# Designing a minibinder for ribosomal RNA large subunit methyltransferase H

The target is ribosomal RNA large subunit methyltransferase H from Syntrophobacteraceae, possibly a single domain of it.

Target sequence: MKIRLLFVGKTNLPEVESGVARYVERIRRYAPITVRTVRAEKIGKKANEDLVRLKESERLLSAVEARSHLVVWDERGRLMTSEEFAAFLGDLEKRAVPETCMAVGGPLGFASTVRERANDLLSLSRMTFPHDLARLLVTEQIYRAFTILKGEPYHK

Starting minibinder: SMNTSLETQRILRRVYRRIRRRRRRVRRRLRRTGSEEAAEEEAEADHYIEVDEALFPAFAEQNAQ

Predicted structure:
Amino acid sequence: MKIRLLFVGKTNLPEVESGVARYVERIRRYAPITVRTVRAEKIGKKANEDLVRLKESERLLSAVEARSHLVVWDERGRLMTSEEFAAFLGDLEKRAVPETCMAVGGPLGFASTVRERANDLLSLSRMTFPHDLARLLVTEQIYRAFTILKGEPYHK
Amino acid sequence: SMNTSLETQRILRRVYRRIRRRRRRVRRRLRRTGSEEAAEEEAEADHYIEVDEALFPAFAEQNAQ
């Protein structure tokens, strides 16, 4: 099963960028993985947030192939333990899903069109996370899930 | 609480310290100017710090001076 991480906008936090890169390299030992960052819209003084959210969402969806399984990370999603998330990924592998996309939004989140396309809506926590924090945490949780599936000593 | 590695926590601690330094600068600018831009920057930094301290209370202990 191939994994694609989809982010909206670049981060100004080099520690997050390098941390994500290191976890991606570790995940690559278990599954093919790519990272794609779609362009964020500029948020000006008179920006319509709904229009910005819609444009960013459309760019993200254009990167999702019709046969891909789309997981959207959003505060409205289901909460899972690390073991439940590992079982979730294991089930996708068992079903021979060709690609799983993991989408993390920008500061304004996603339009309803992304949530409607999503096959699964997952959450890290009930609180709203800053988007840079979310992308690092999601990437680690994917790595942790693979270590659980393979019985490796990482998850406590 | 969220299950994160020590490696991730060290990364987040470095970011947390940098965001706190930025917030101090923003607060000085806000006091000097009263600008809406500085107020928005402060709120953004406050939110990041609040989330980090909720997830990792030890981060706050290192800044008790």

Every structure and outcome here comes from prediction, and none has been measured.

## 1. S5D

We begin in the binder's N-terminal loop, replacing S5 with aspartate. The serine hydrogen-bonds to the target's Y23, E140 and Y154, rests against Y154, and also bonds to E140 through the backbone.

This substitution is expected to hurt badly, so the starting design remains our baseline. The variant has no reliable placement on the target. Aspartate probably brings a negative charge too close to E140, and it cannot donate a hydrogen bond as serine does.

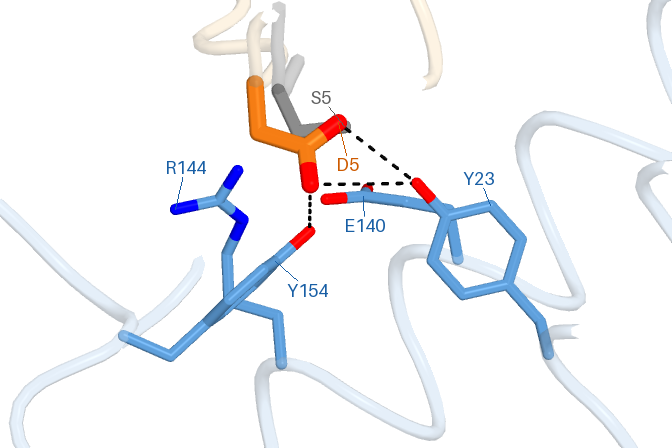
S5D beside the target's Y23, E140, R144 and Y154, with the old side chain gray, the new one orange and target residues blue. Here and below, any dashes link polar atoms that lie close in one sampled model; some don't hold up in repeat predictions, and the text doesn't count them.

## 2. T4V

One position earlier in the loop, the binder's T4 only grazes the target's L137, E140 and R144. We change it to valine.

That is expected to help, and T4V enters the baseline. V4 settles against L137, although the binder's L12 loses contact with the target's L136. Valine is shaped like threonine, with a methyl in place of the hydroxyl, and that greasier surface likely suits a neighboring leucine.

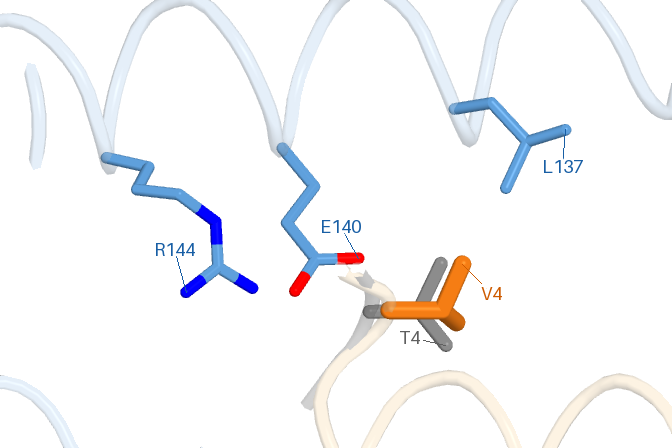
T4V with the target's L137, E140 and R144.

## 3. S5T

Back at binder position 5, serine bonds to the target's Y23 and E140 and lies against Y154. This round tries threonine.

It is expected to hurt severely, and we keep serine. T5 still touches Y154, but its hydrogen bonds are gone. The binder's T8 also lets go of the target's L136 and E140, while new contacts from binder R18 and I19 to target E15 and L13 do not compensate. The extra methyl may keep the hydroxyl from lining up with its partners.

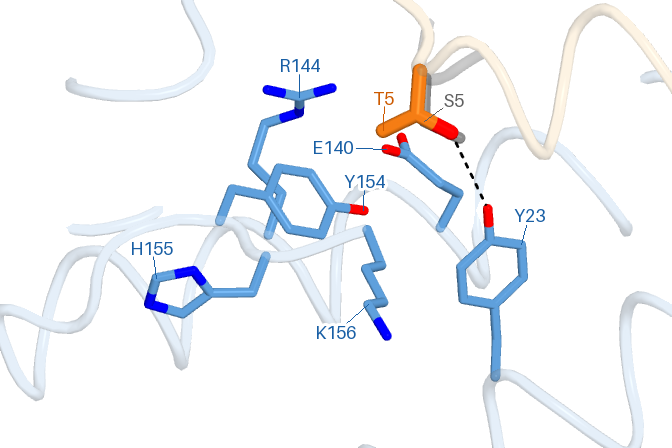
S5T among the target's Y23, E140, R144, Y154, H155 and K156.

## 4. Y48F

Now to the binder's second helix, where Y48 becomes phenylalanine. The tyrosine lies against the target's L13 and P130 and hydrogen-bonds to D132.

We expect this to hurt, so tyrosine stays. F48 preserves the packing but has no hydroxyl to offer D132, which suggests that the hydrogen bond is worth having.

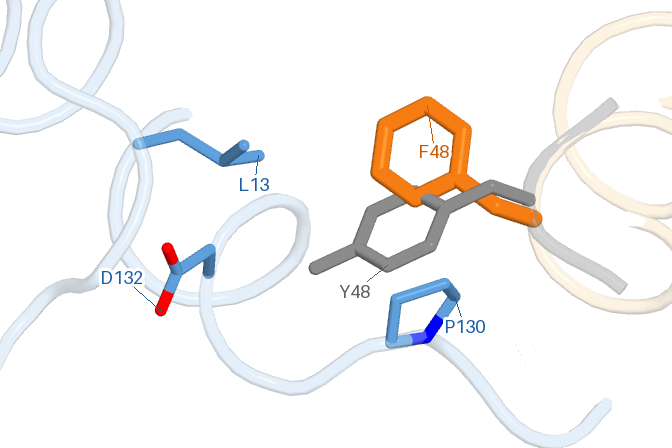
Y48F with the target's L13, P130 and D132.

## 5. V4M

The binder's V4 leans on the target's L137. What happens with methionine, which is longer and more flexible?

It is expected to make little difference, and the baseline keeps valine. M4 also meets L137. Elsewhere, binder R18 and I19 pick up target E15 and L13, while binder T8 loses L136. Apparently either hydrophobic shape will serve at position 4.

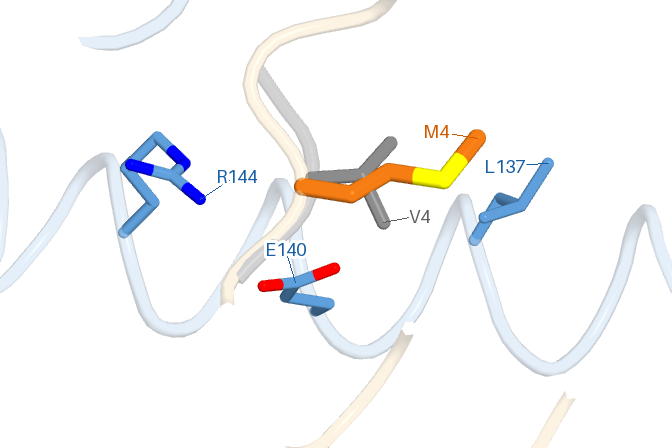
V4M with the target's L137, E140 and R144.

## 6. H47T

In the second helix, the binder's H47 rests on the target's P130. We substitute threonine.

The change is expected to hurt a great deal, and we set it aside. No convincing complex emerges. A flat ring can cover a proline in a way that a short, branched side chain may not, and threonine is also less comfortable in a helix.

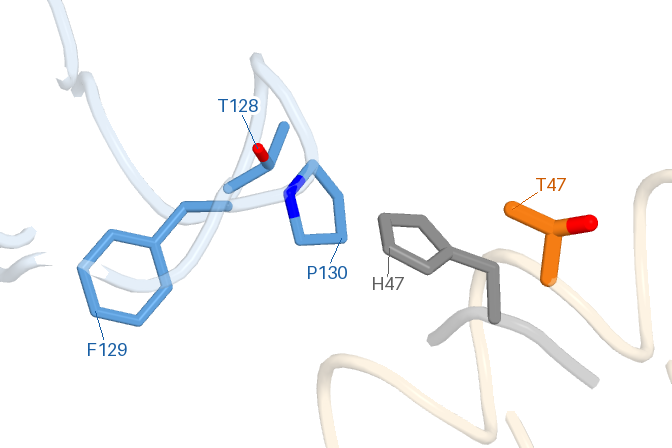
H47T, laid onto the earlier design's pose, near the target's T128, F129 and P130.

## 7. S5Y

Here we put tyrosine at binder position 5, where serine touches the target's Y154 and hydrogen-bonds to Y23 and E140.

Tyrosine is expected to hurt heavily, so the baseline stands. The prediction cannot place this variant with confidence. Its hydroxyl sits at the far end of a bulky ring, probably well beyond where the partners need it. Taken with aspartate and threonine, this points to a site with strict demands on size and hydrogen-bond geometry.

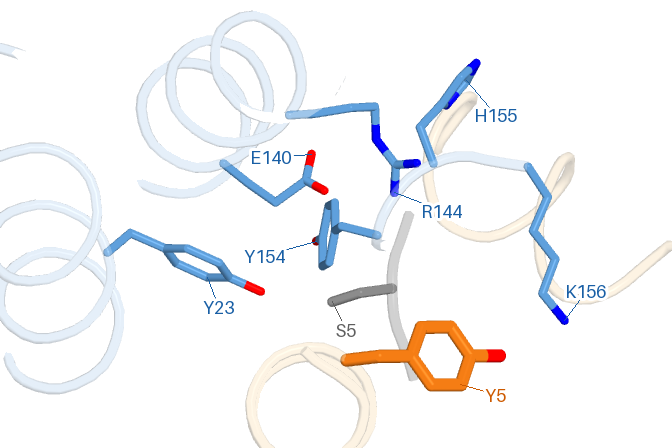
S5Y among the target's Y23, E140, R144, Y154, H155 and K156.

## 8. V4A

Next we trim the binder's V4, which contacts the target's L137, down to alanine.

This is expected to hurt, and we retain valine. A4 only brushes L137, E140 and R144, although binder L12 regains target L136. Position 4 seems to need both a nonpolar surface and enough reach: valine and methionine have both, while threonine and alanine each fall short on one.

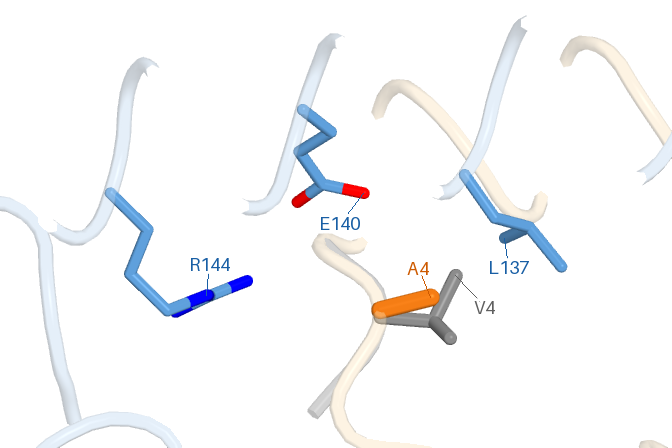
V4A with the target's L137, E140 and R144.

## 9. Y48M

We return to the binder's Y48, with its ring on the target's L13 and P130 and its hydroxyl bonded to D132. This time it becomes methionine.

Expect this one to hurt sharply; the baseline is unchanged. The variant finds no dependable binding mode. Phenylalanine gives up only the hydroxyl and costs less, so the ring itself probably contributes too.

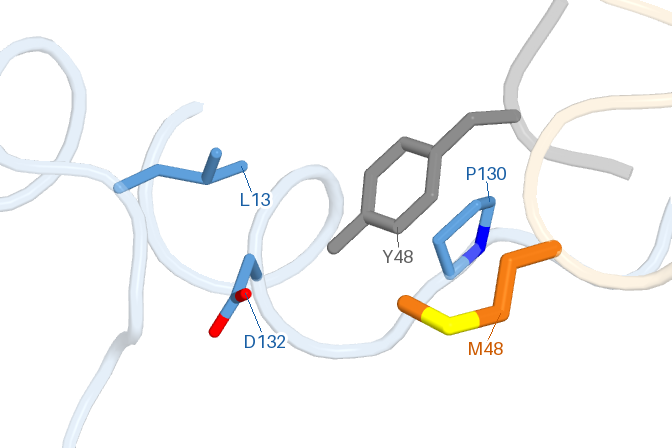
Y48M, laid onto the earlier design's pose, with the target's L13, P130 and D132.

## 10. R14H

On the binder's first helix, R14 makes only glancing contact with the target's E15. We try histidine.

The substitution is expected to be roughly neutral, and arginine remains. H14 has no lasting partner on the target, while binder L12 recovers its contact with target L136. The arginine was presumably contributing little.

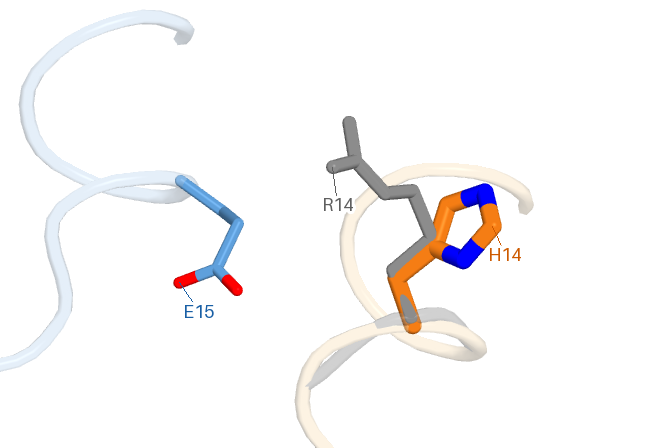
R14H near the target's E15.

## 11. P57A

The binder's P57 sits in the second helix and has no consistent contact with the target. It becomes alanine.

Alanine is expected to help, and we carry it forward alongside T4V. A57 makes no steady contact either, but the binder's N3 now nestles against the target's H155. Proline interrupts a helix's backbone hydrogen bonding, whereas alanine supports it, so the benefit may come from a steadier fold.

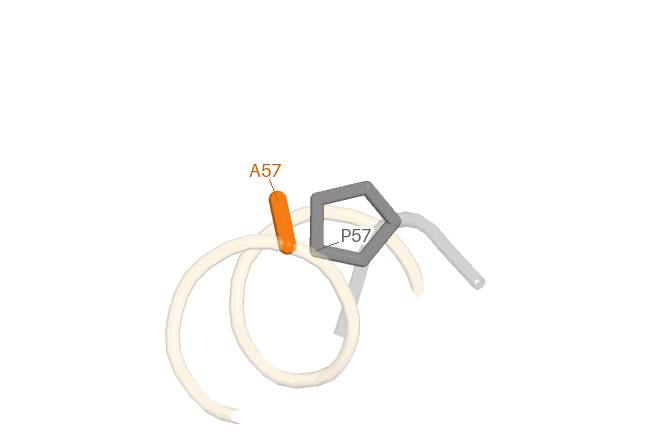
P57A, with no target residue close enough to draw.

## 12. L55I

Nearby, the binder's L55 sits against the target's F129. We exchange it for its isomer, isoleucine.

This swap is expected to hurt, so we stay with leucine. I55 still touches F129, and the contacts offer no explanation. Branching closer to the backbone might fit the ring, or the helix, less well.

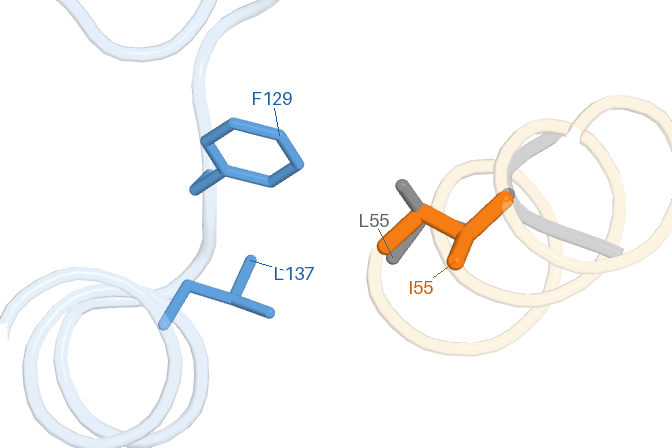
L55I with the target's F129 and L137.

## 13. E50R

This round reverses a charge, turning the binder's E50 into arginine. The glutamate, on the second helix, has no regular partner on the target.

The reversal is expected to help, and it joins T4V and P57A in the baseline. R50 likewise stays clear of the target, though the binder's M2 gains contact with the target's Q141. The contacts leave the cause unclear. One possibility is that arginine eases repulsion in this acidic stretch of the binder.

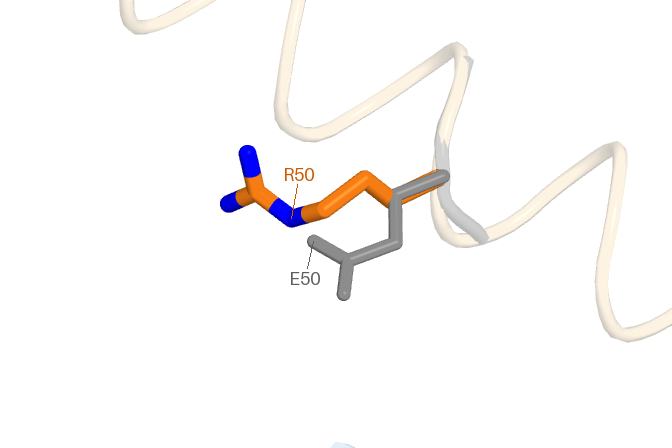
E50R, with no target residue close enough to draw.

## 14. D52F

The binder's D52, also on the second helix, just skims the target's L133. We replace it with phenylalanine.

Phenylalanine is expected to hurt, and we leave it behind. F52 does pack against L133, binder V15 gains target L13, and binder E36 forms a salt bridge with target K45. But binder R18 loses its packing on target P14 and E15, and binder H47 loses target T128. The large ring may shift the whole binder, trading away more useful contacts.

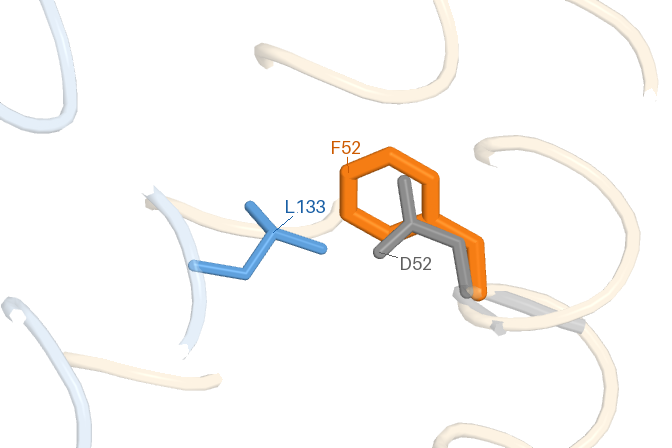
D52F beside the target's L133.

## 15. I11E

In the first helix, the binder's I11 lies against the target's E15 and L136. We make it glutamate.

This is expected to hurt greatly, so isoleucine keeps its place. No trustworthy arrangement of the complex is found. Glutamate likely both removes a hydrophobic partner for L136 and sets a like charge beside E15.

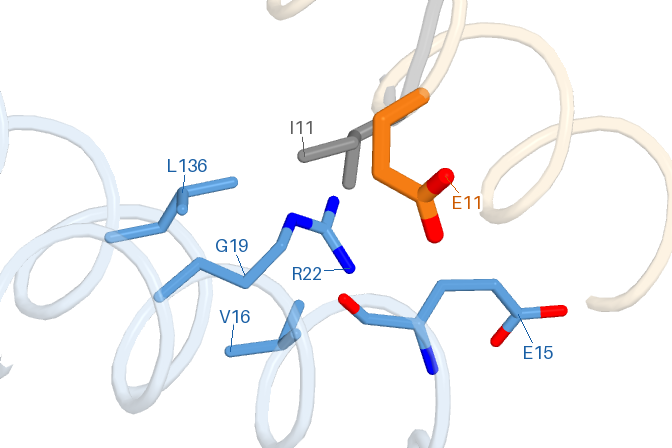
I11E, laid onto the earlier design's pose, with the target's E15, V16, G19, R22 and L136.

## 16. E53R

The binder's E53, on the second helix, has no persistent contact with the target. We change it to arginine.

Here the substitution is expected to hurt, and glutamate stays. R53 finds no steady partner. Binder V15 gains target L13, but binder M2 and H47 lose their packing on target Q141 and T128. Why this differs from E50R is not evident from the contacts, but extra positive charge alone does not explain the earlier gain.

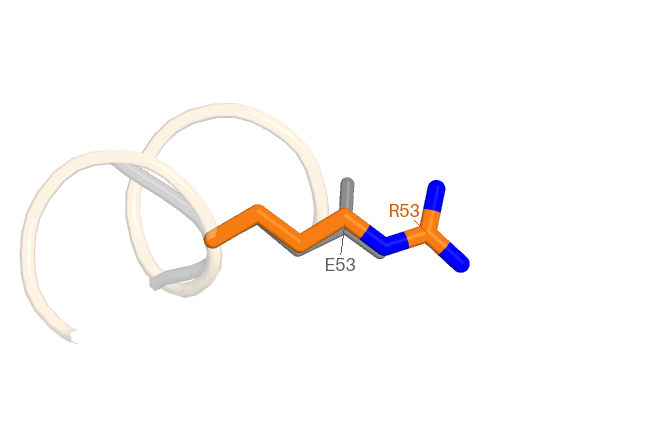
E53R, with no target residue close enough to draw.

## What this target wants

The best design carries T4V, P57A and E50R. It is predicted to be far better than the start, with a confidently modelled interface.

Final minibinder: SMNVSLETQRILRRVYRRIRRRRRRVRRRLRRTGSEEAAEEEAEADHYIRVDEALFAAFAEQNAQ

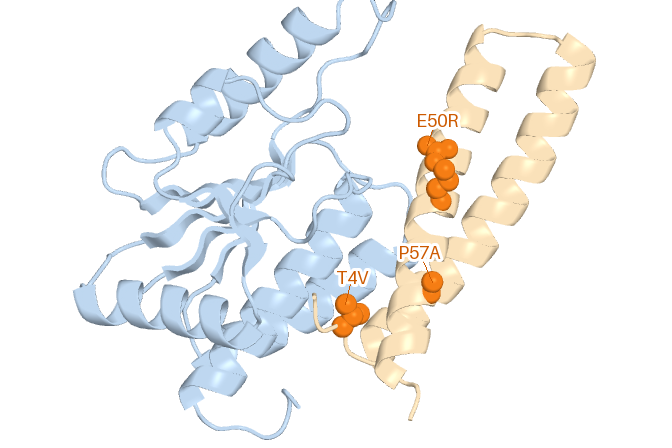
The final complex, with the target pale blue, the binder pale orange and the side chains that differ from the start as orange spheres.

In the binder's N-terminal loop, the predictions favor serine at position 5, bonded to the target's Y23, E140 and Y154, and a hydrophobic residue such as valine at position 4 to reach L137. Binder M2 adds hydrophobic packing and N3 adds hydrogen bonds, though neither was varied.

On the first helix, they favor a hydrophobic position 11 against the target's L136. Among the untested positions, binder T8 bonds to target Y23 and E140, binder E7 pairs with target R22 and R26, and binder R18 pairs with target E15.

On the second helix, they favor histidine at 47 over the target's P130, tyrosine at 48 for both its ring and its bond to D132, and leucine at 55 against F129. The untested binder V51 covers target M127, F129 and P130. Away from the interface, alanine at 57 and arginine at 50 are preferred.

The predictions argue against acidic residues at binder positions 5 and 11, extra bulk at 5 or 52, a very small side chain at 4, arginine at 53, and losing the rings at 47 and 48.